The target is a bacterial ABM domain-containing protein: MIIITASFISPSAKRADIITLCSEHSARSRAEPGCISHHIHADCDDPGRLFFHEEWQDEAAVAAHFAVPESGDFVKRLAVLVGERPEINLYRAEAVSMAELG

The starting binder is a nanobody (VHH): QVQLVESGGGMVQPGGSLRLSCAASGFTISKYRNSWVRRAPGKGPEWVSSIMPGSTRTLYADSVKGRFTISRDNAKNTLYLQMNSLKPEDTALYYCAKINLSENWYDTDWGQGTQVTVSS

Here is the predicted structure of the unmutated complex.
């Protein structure tokens, strides 16, 4: 499983547009093969801070996601609205049960 | 300017073969990850295959493994997709993408696509 995260501050003047753009991107991405989950979140203590959390089946699903033109357009538009390039972080992850933790 | 131009599409019967080409200009194709992506009628984009920068490492979607082969000719600055044993479900607009990956970001460029139609 691959986890993708990105965190950034949404400028208040552009926040509504940023949330709409991010929500549309998540909805489109959830329909892609191998997408387990894809959501935009707001920090309850700092509502201007937004956070993507994505779970993808494998590297092939992520490679497909990065090749989608709409996703490429999204990241370019997001960076303009935010005023910087959010860091996109990838993690290879495996679920562990509570019983496995000794 | 970066340009990607696909060609080689057409009509073919099930079981047939086609070779798609993607001529690149404005950049050196071997320096980037290159991908083939397809859009079937009424569906969103589906990744088909990728080839890594500066290497022979390739990746394929499960639906095309063993039937499709991605390759690159650096002298011609051209990406290829050899498609064998074609099926009706392979019918789609096929386009190539240039993908520039950095540690924490990515950029893409893509062409206009070439139509592949597999029918009796």
């Amino acid at each position: 499983m691959i986890i993708i995260t990105a965190s950034f501050i949404s400028p208040s003047a552009k926040r509504a547009d940023i949330i709409t753009l991010c929500s549309e991107h998540s909805a489109r991405s959830r329909a892609e093969p191998g997408c387990i989950s894809h959501h935009i979140h707001a920090d309850c203590d700092d509502p201007g801070r937004l956070f993507f959390h994505e779970e993808w089946q494998d590297e092939a699903a992520v490679a497909a996601h990065f090749a989608v033109p709409e996703s490429g357009d999204f990241v370019k538009r997001l960076a303009v609205l935010v005023g910087e390039r959010p860091e996109i972080n990838l993690y290879r992850a495996e679920a562990v049960s509570m019983a496995e933790l000794g | 300017q970066v340009q990607l131009v696909e060609s080689g599409g057409g009509m073919v019967q099930p079981g047939g073969s086609l070779r798609l080409s993607c001529a690149a200009s404005g950049f050196t194709i071997s320096k980037y990850r290159n991908s083939w992506v397809r859009r079937a009628p009424g569906k969103g984009p589906e990744w088909v295959s990728s080839i890594m920068p500066g290497s022979t490492r390739t990746l394929y979607a499960d639906s095309v493994k063993g039937r499709f082969t991605i390759s690159r000719d650096n002298a011609k600055n051209t990406l290829y997709l050899q498609m064998n044993s074609l099926k009706p479900e392979d019918t789609a607009l096929y386009y190539c993408a240039k993908i520039n990956l950095s540690e924490n970001w990515y950029d893409t460029d893509w062409g206009q696509g070439t139509q592949v139609t597999v029918s009796s």

The site spans a largely helical stretch of the target, from Ala60 to Ala79, and a loop running into a strand, from Arg85 to Asn89. The binder's framework lies against the helical part, while its CDR3 loop reaches across both. Residues are numbered sequentially along each chain, not by an antibody scheme. All structures and changes in binding here are computed, not measured.

Q: How does binding shift, if at all, with the p.Gly54Arg variant of this binder?

A: It is not predicted to shift, so the starting design remains the reference, the best design so far. In CDR2, neither glycine nor the much longer arginine makes lasting contact with the target.

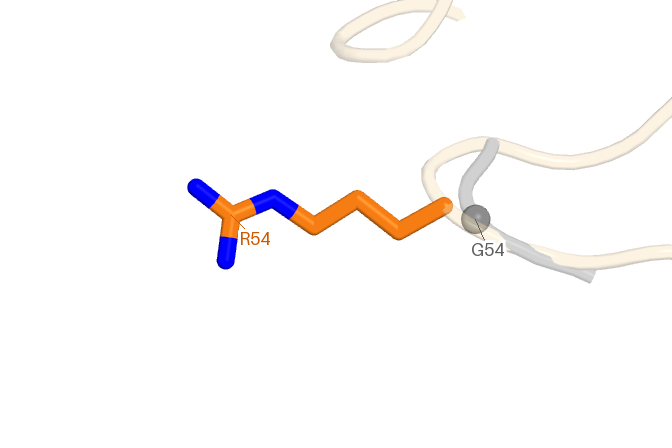
The p.Gly54Arg site has no target residue near enough to draw; close-ups show the old side chain in gray, the new in orange and target residues in blue. Throughout, dashed lines are the polar contacts of just the one model drawn; the text goes by what most predictions agree on, which may be fewer bonds.

Q: What consequence does p.Thr108Glu have for binding to the target?

A: Predicted binding becomes much weaker, and the mutation is dropped. Thr108 in CDR3 makes a backbone hydrogen bond with target Lys76, whereas the glutamate variant cannot be placed reliably on the target. A nearby lysine might seem to invite an acid, but the longer, charged side chain may not fit here.

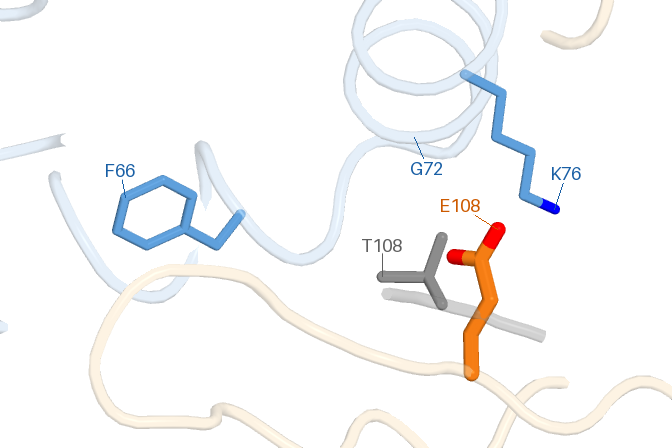
The p.Thr108Glu mutation is shown with target Phe66, Gly72 and Lys76.

Q: Does p.Glu103Asp improve complementarity at the interface?

A: No, modelled binding is essentially unchanged, and the reference stays. Glu103 in CDR3 only grazes target Ile88, and aspartate, with the same charge on a shorter side chain, does likewise.

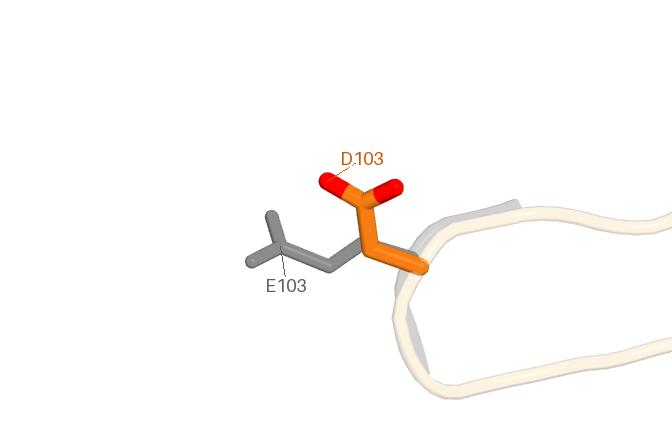
The p.Glu103Asp site appears with no target residue close enough to draw.

Q: Can you tell how binding shifts with p.Tyr106Phe?

A: It holds about level in the prediction, so tyrosine stays. Tyr106 in CDR3 rests against a hydrophobic patch formed by target Phe66, Val75 and Ile88. Phenylalanine keeps those contacts and also meets Ser71, suggesting that the ring does the work in this design and the hydroxyl is dispensable.

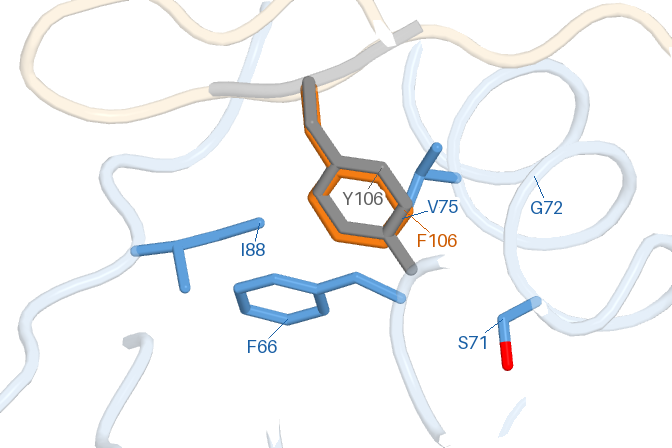
The p.Tyr106Phe mutation is shown among target Phe66, Ser71, Gly72, Val75 and Ile88.

Q: What does p.Tyr106Asn do to binding?

A: Binding is predicted to become far weaker, and the reference stands. The ring that lay against target Phe66, Val75 and Ile88 is gone, and no trustworthy bound arrangement emerges. A small polar amide is probably a poor cover for that nonpolar surface.

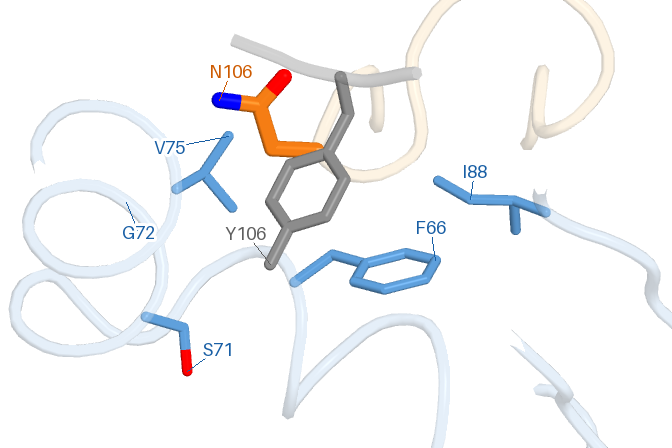
Target Phe66, Ser71, Gly72, Val75 and Ile88 surround the p.Tyr106Asn site.

Q: Does p.Tyr106Arg improve the fit to the target?

A: No, computed binding worsens sharply, and the mutation is discarded. The binder's placement becomes uncertain, so arginine's contacts cannot be read. Size alone seems insufficient: arginine is large, but it brings a flexible, charged side chain to the patch that tyrosine covers with a rigid ring.

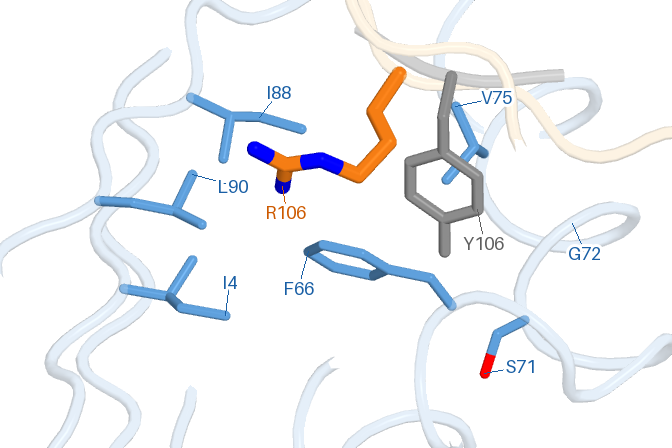
The p.Tyr106Arg mutation appears with target residues including Ile4, Phe66, Val75, Ile88 and Leu90.

Q: Which way, if any, does binding move with p.Asn104Phe?

A: No real movement is predicted, and asparagine stays. Asn104 in CDR3 lies against target Glu87, hydrogen-bonds to Asn89 and pairs backbone to backbone with Ile88. Phenylalanine loses the Asn89 bond but keeps the rest, while binder Asp107 gains a salt bridge to target Arg85. Backbone pairing needs no particular side chain, which may explain the tolerance.

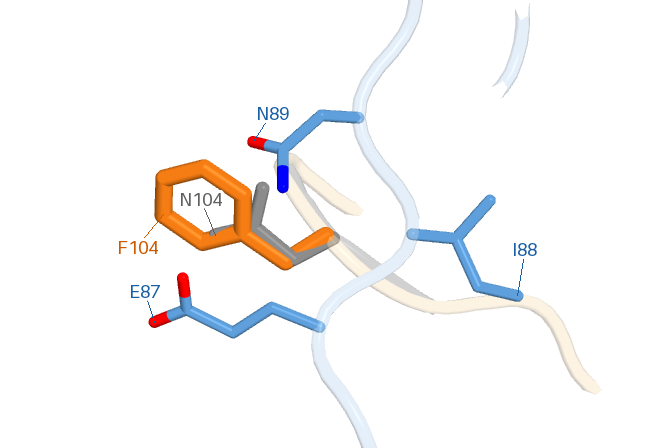
The p.Asn104Phe mutation is shown beside target Glu87, Ile88 and Asn89.

Q: What consequence does p.Tyr106Thr have for binding?

A: Predicted binding becomes weaker, and the reference is kept. Tyrosine's packing against target Phe66, Val75 and Ile88 gives way to a complex too uncertain to interpret. Threonine is short and branched, and probably cannot span the same surface.

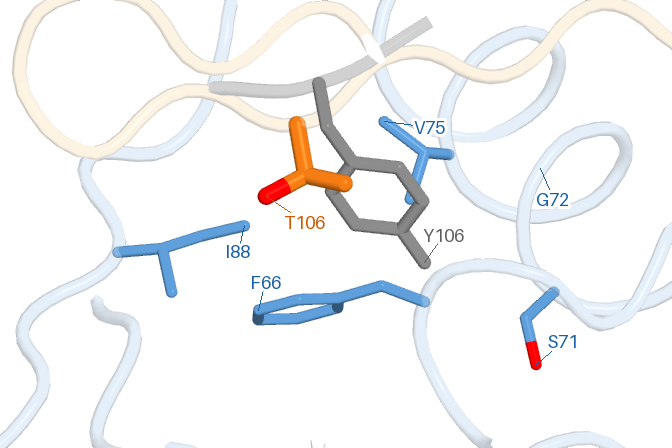
The p.Tyr106Thr site is drawn with target Phe66, Ser71, Gly72, Val75 and Ile88.

Q: Does p.Asn104Trp make the interface more complementary?

A: No, modelled binding is about the same, and the mutation is not kept. Tryptophan gives up asparagine's contacts with target Glu87, Ile88 and Asn89. It settles instead against Val75, Leu78, Ala79, Val82 and Glu84 through Pro86, hydrogen-bonding to the Glu84 backbone.

The pose shifts too. Binder Trp105 trades target Ala79 and Arg85 for Ala6, binder Tyr106 leaves Ile88, and framework Pro45 and Trp47 pick up target Pro69 and Ala63, respectively. The gains and losses appear to cancel.

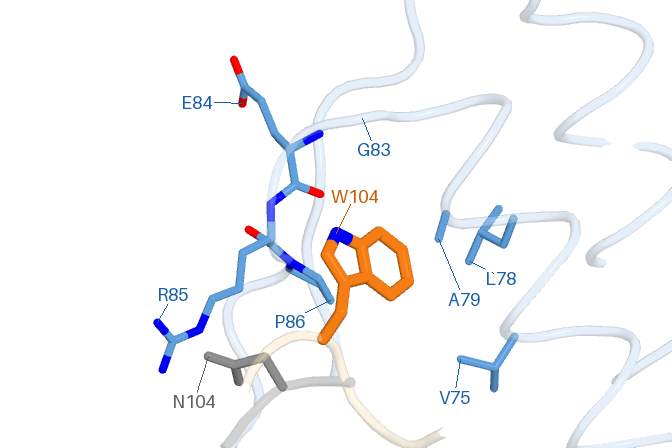
The p.Asn104Trp mutation is shown with the old binder laid onto the new pose, near target Val75, Leu78, Ala79 and Gly83 through Pro86.

Q: How does binding shift, if at all, with p.Arg33Met?

A: Predicted binding shifts strongly upward, and this variant becomes the reference. Arg33 in CDR1 only brushes target Ala63, whereas methionine packs against it. A flexible, nonpolar side chain plausibly suits alanine's methyl group better than a charged one that prefers water. Elsewhere, binder Arg57 gains a salt bridge to target Glu59, and binder Trp110 loses contact with target Asp73.

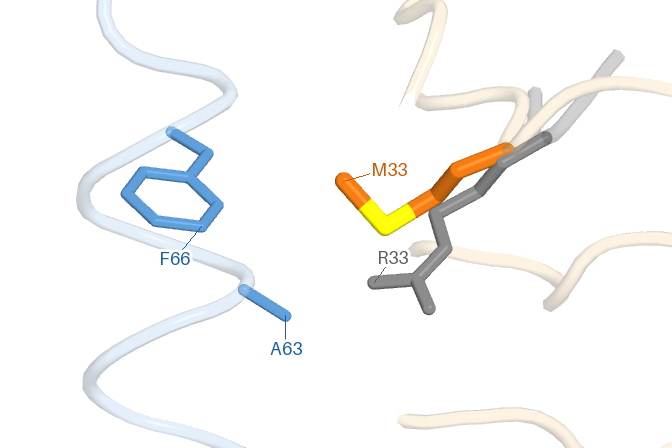
The p.Arg33Met mutation is shown with target Ala63 and Phe66.

Q: What effect does p.Tyr106His have on binding?

A: Computed binding becomes much weaker, so tyrosine is retained. Histidine still touches target Phe66 and Val75 but no longer reaches Ile88. Its ring is aromatic, yet smaller and more polar than those of tyrosine and phenylalanine, which likely makes it a poorer partner for this patch.

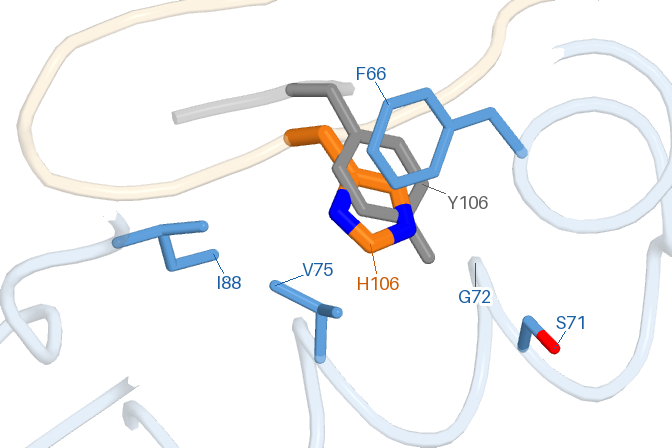
The p.Tyr106His site appears among target Phe66, Ser71, Gly72, Val75 and Ile88.

Q: With Met33 in place, does p.Glu103Asp improve complementarity?

A: Yes, predicted binding improves, and the reference now carries p.Arg33Met + p.Glu103Asp. Glutamate's glancing touch on target Ile88 disappears, and aspartate has no stable partner on the target, so the contacts do not explain the gain. The same mutation is neutral in the starting design, a reminder that an outcome can depend on the surrounding sequence.

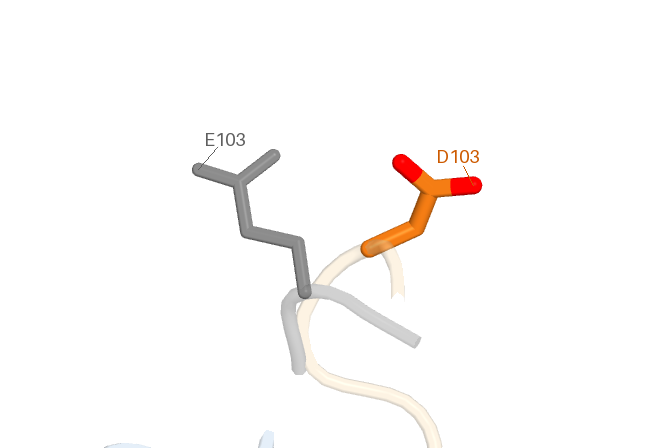
The p.Glu103Asp mutation is shown without target residues, as none lies near enough.

Q: Can you say how binding shifts with p.Ile99Leu?

A: It shifts steeply downward in the prediction, and isoleucine stays. Ile99 in CDR3 sits against target Phe66 and Ala67, while leucine meets only Phe66. Binder Tyr106 also loses a hydrogen bond to the backbone of target Gly72, and a new salt bridge from binder Asp107 to target Lys76 does not compensate. These side chains are isomers, so the position of the branch probably matters.

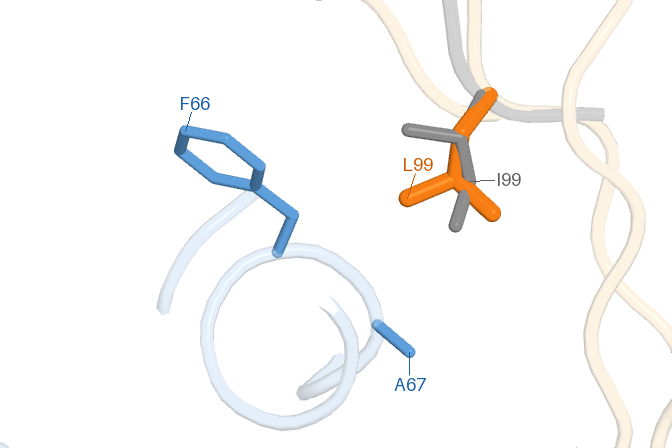
The p.Ile99Leu mutation is drawn beside target Phe66 and Ala67.

Q: What consequence does p.Ser30Ile have for binding?

A: None is predicted, and the reference stands. Neither serine nor isoleucine at this CDR1 position engages the target steadily, so the added hydrophobic surface presumably has nothing to pack against.

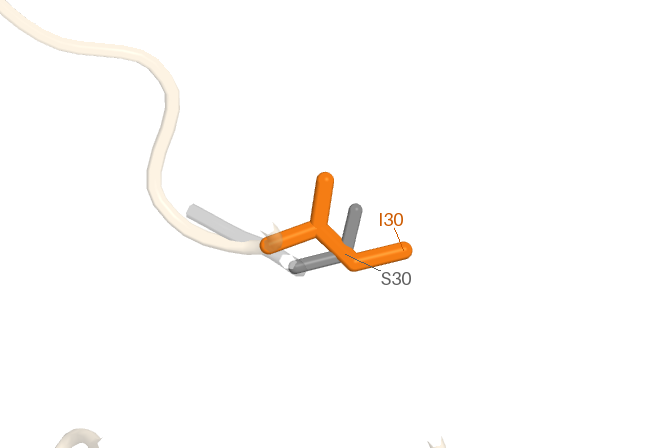
The p.Ser30Ile site is shown with no target residue in drawing range.

Q: Does p.Arg57Asn improve the match with the target?

A: No, modelled binding is about unchanged, and arginine stays. Arg57 in CDR2 forms a salt bridge with target Glu59, while asparagine makes no lasting contact. The bridge seems to contribute little, as is common for charge pairs exposed to water. It is therefore unlikely to be the main reason for the gain from p.Arg33Met.

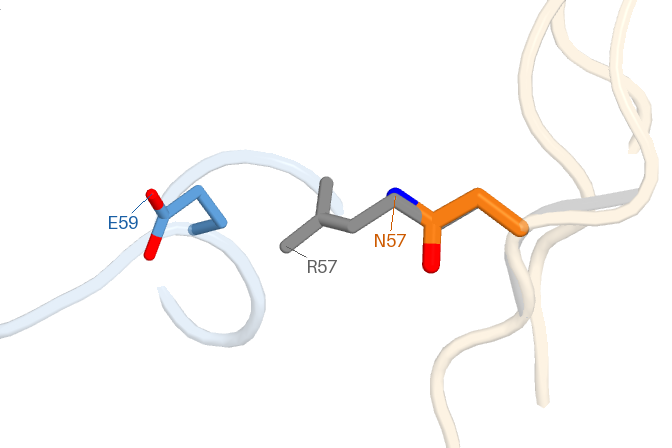
The p.Arg57Asn mutation is shown with target Glu59.

Q: How does binding shift when p.Tyr106Thr is made in the current reference?

A: Predicted binding shifts far downward, and the mutation is dropped. Here Tyr106 contacts target Phe66, Ser71, Gly72, Val75 and Ile88, and hydrogen-bonds to the backbones of Phe66 and Gly72. Threonine retains only the packing against Phe66, and binder Trp110 trades target Ala67 for Gly72. Salt bridges appear from binder Arg39 to target Glu70 and from binder Asp107 to target Arg85, but apparently cannot replace the ring.

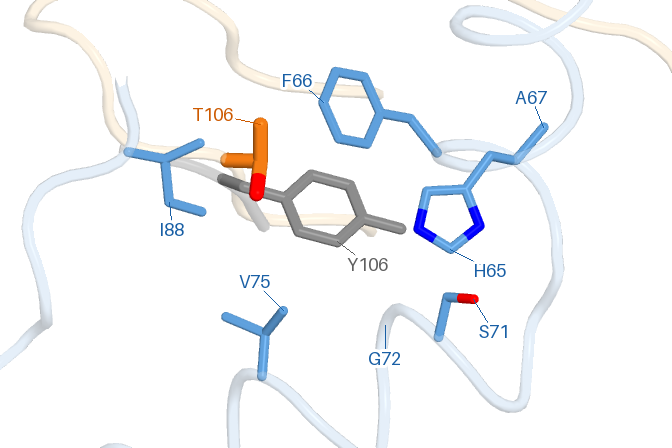
The p.Tyr106Thr site is shown with target His65, Phe66, Ala67, Ser71, Gly72, Val75 and Ile88.

Q: What does p.Trp105Lys do to binding?

A: Binding is predicted to become stronger, and the mutation joins the reference. Trp105 in CDR3 packs broadly in the starting design, but by this trial it rests only against target Arg85. Lysine keeps that contact despite the like charge. Binder Asp107 now packs against Arg85 and forms a salt bridge with it, and binder Arg39 pairs with target Glu70. The benefit may be indirect, with a slimmer side chain letting its neighbours settle.

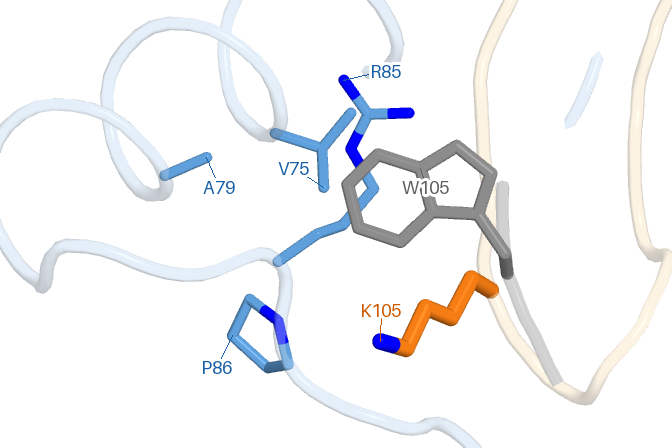
The p.Trp105Lys mutation appears with target Val75, Ala79, Arg85 and Pro86.

The best design overall is p.Arg33Met + p.Glu103Asp + p.Trp105Lys. It is predicted to bind far better than the starting nanobody, and its interface is modelled with confidence.

Its sequence is: QVQLVESGGGMVQPGGSLRLSCAASGFTISKYMNSWVRRAPGKGPEWVSSIMPGSTRTLYADSVKGRFTISRDNAKNTLYLQMNSLKPEDTALYYCAKINLSDNKYDTDWGQGTQVTVSS

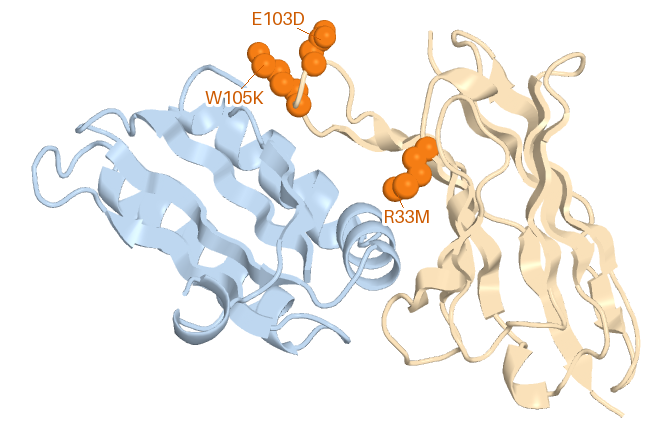
The whole final complex shows the target in pale blue and the binder in pale orange, with the side chains that differ from the start as orange spheres.

What the predictions favor for this target is closely fitted, mostly nonpolar packing around its Ala63, Phe66, Ala67 and Val75. On the binder, that means a six-membered aromatic ring at position 106, isoleucine over leucine at 99, and methionine over arginine at 33. Framework Val37, Pro45, Trp47 and Trp110 extend this surface, though no trial tests them.

Along the target's loop from Arg85 to Ile88, the predictions are more permissive. Binder position 104 pairs through its backbone as asparagine or phenylalanine, and tolerates tryptophan in a shifted pose. Aspartate at 103 is favored with Met33 present, and lysine at 105 is favored on top of both.

The changes to avoid are small, strongly polar or charged replacements at 106, including histidine, along with leucine at 99 and glutamate in place of Thr108. The mutations tried at 30, 54 and 57 make little predicted difference, and added salt bridges do not rescue a design that loses its central packing.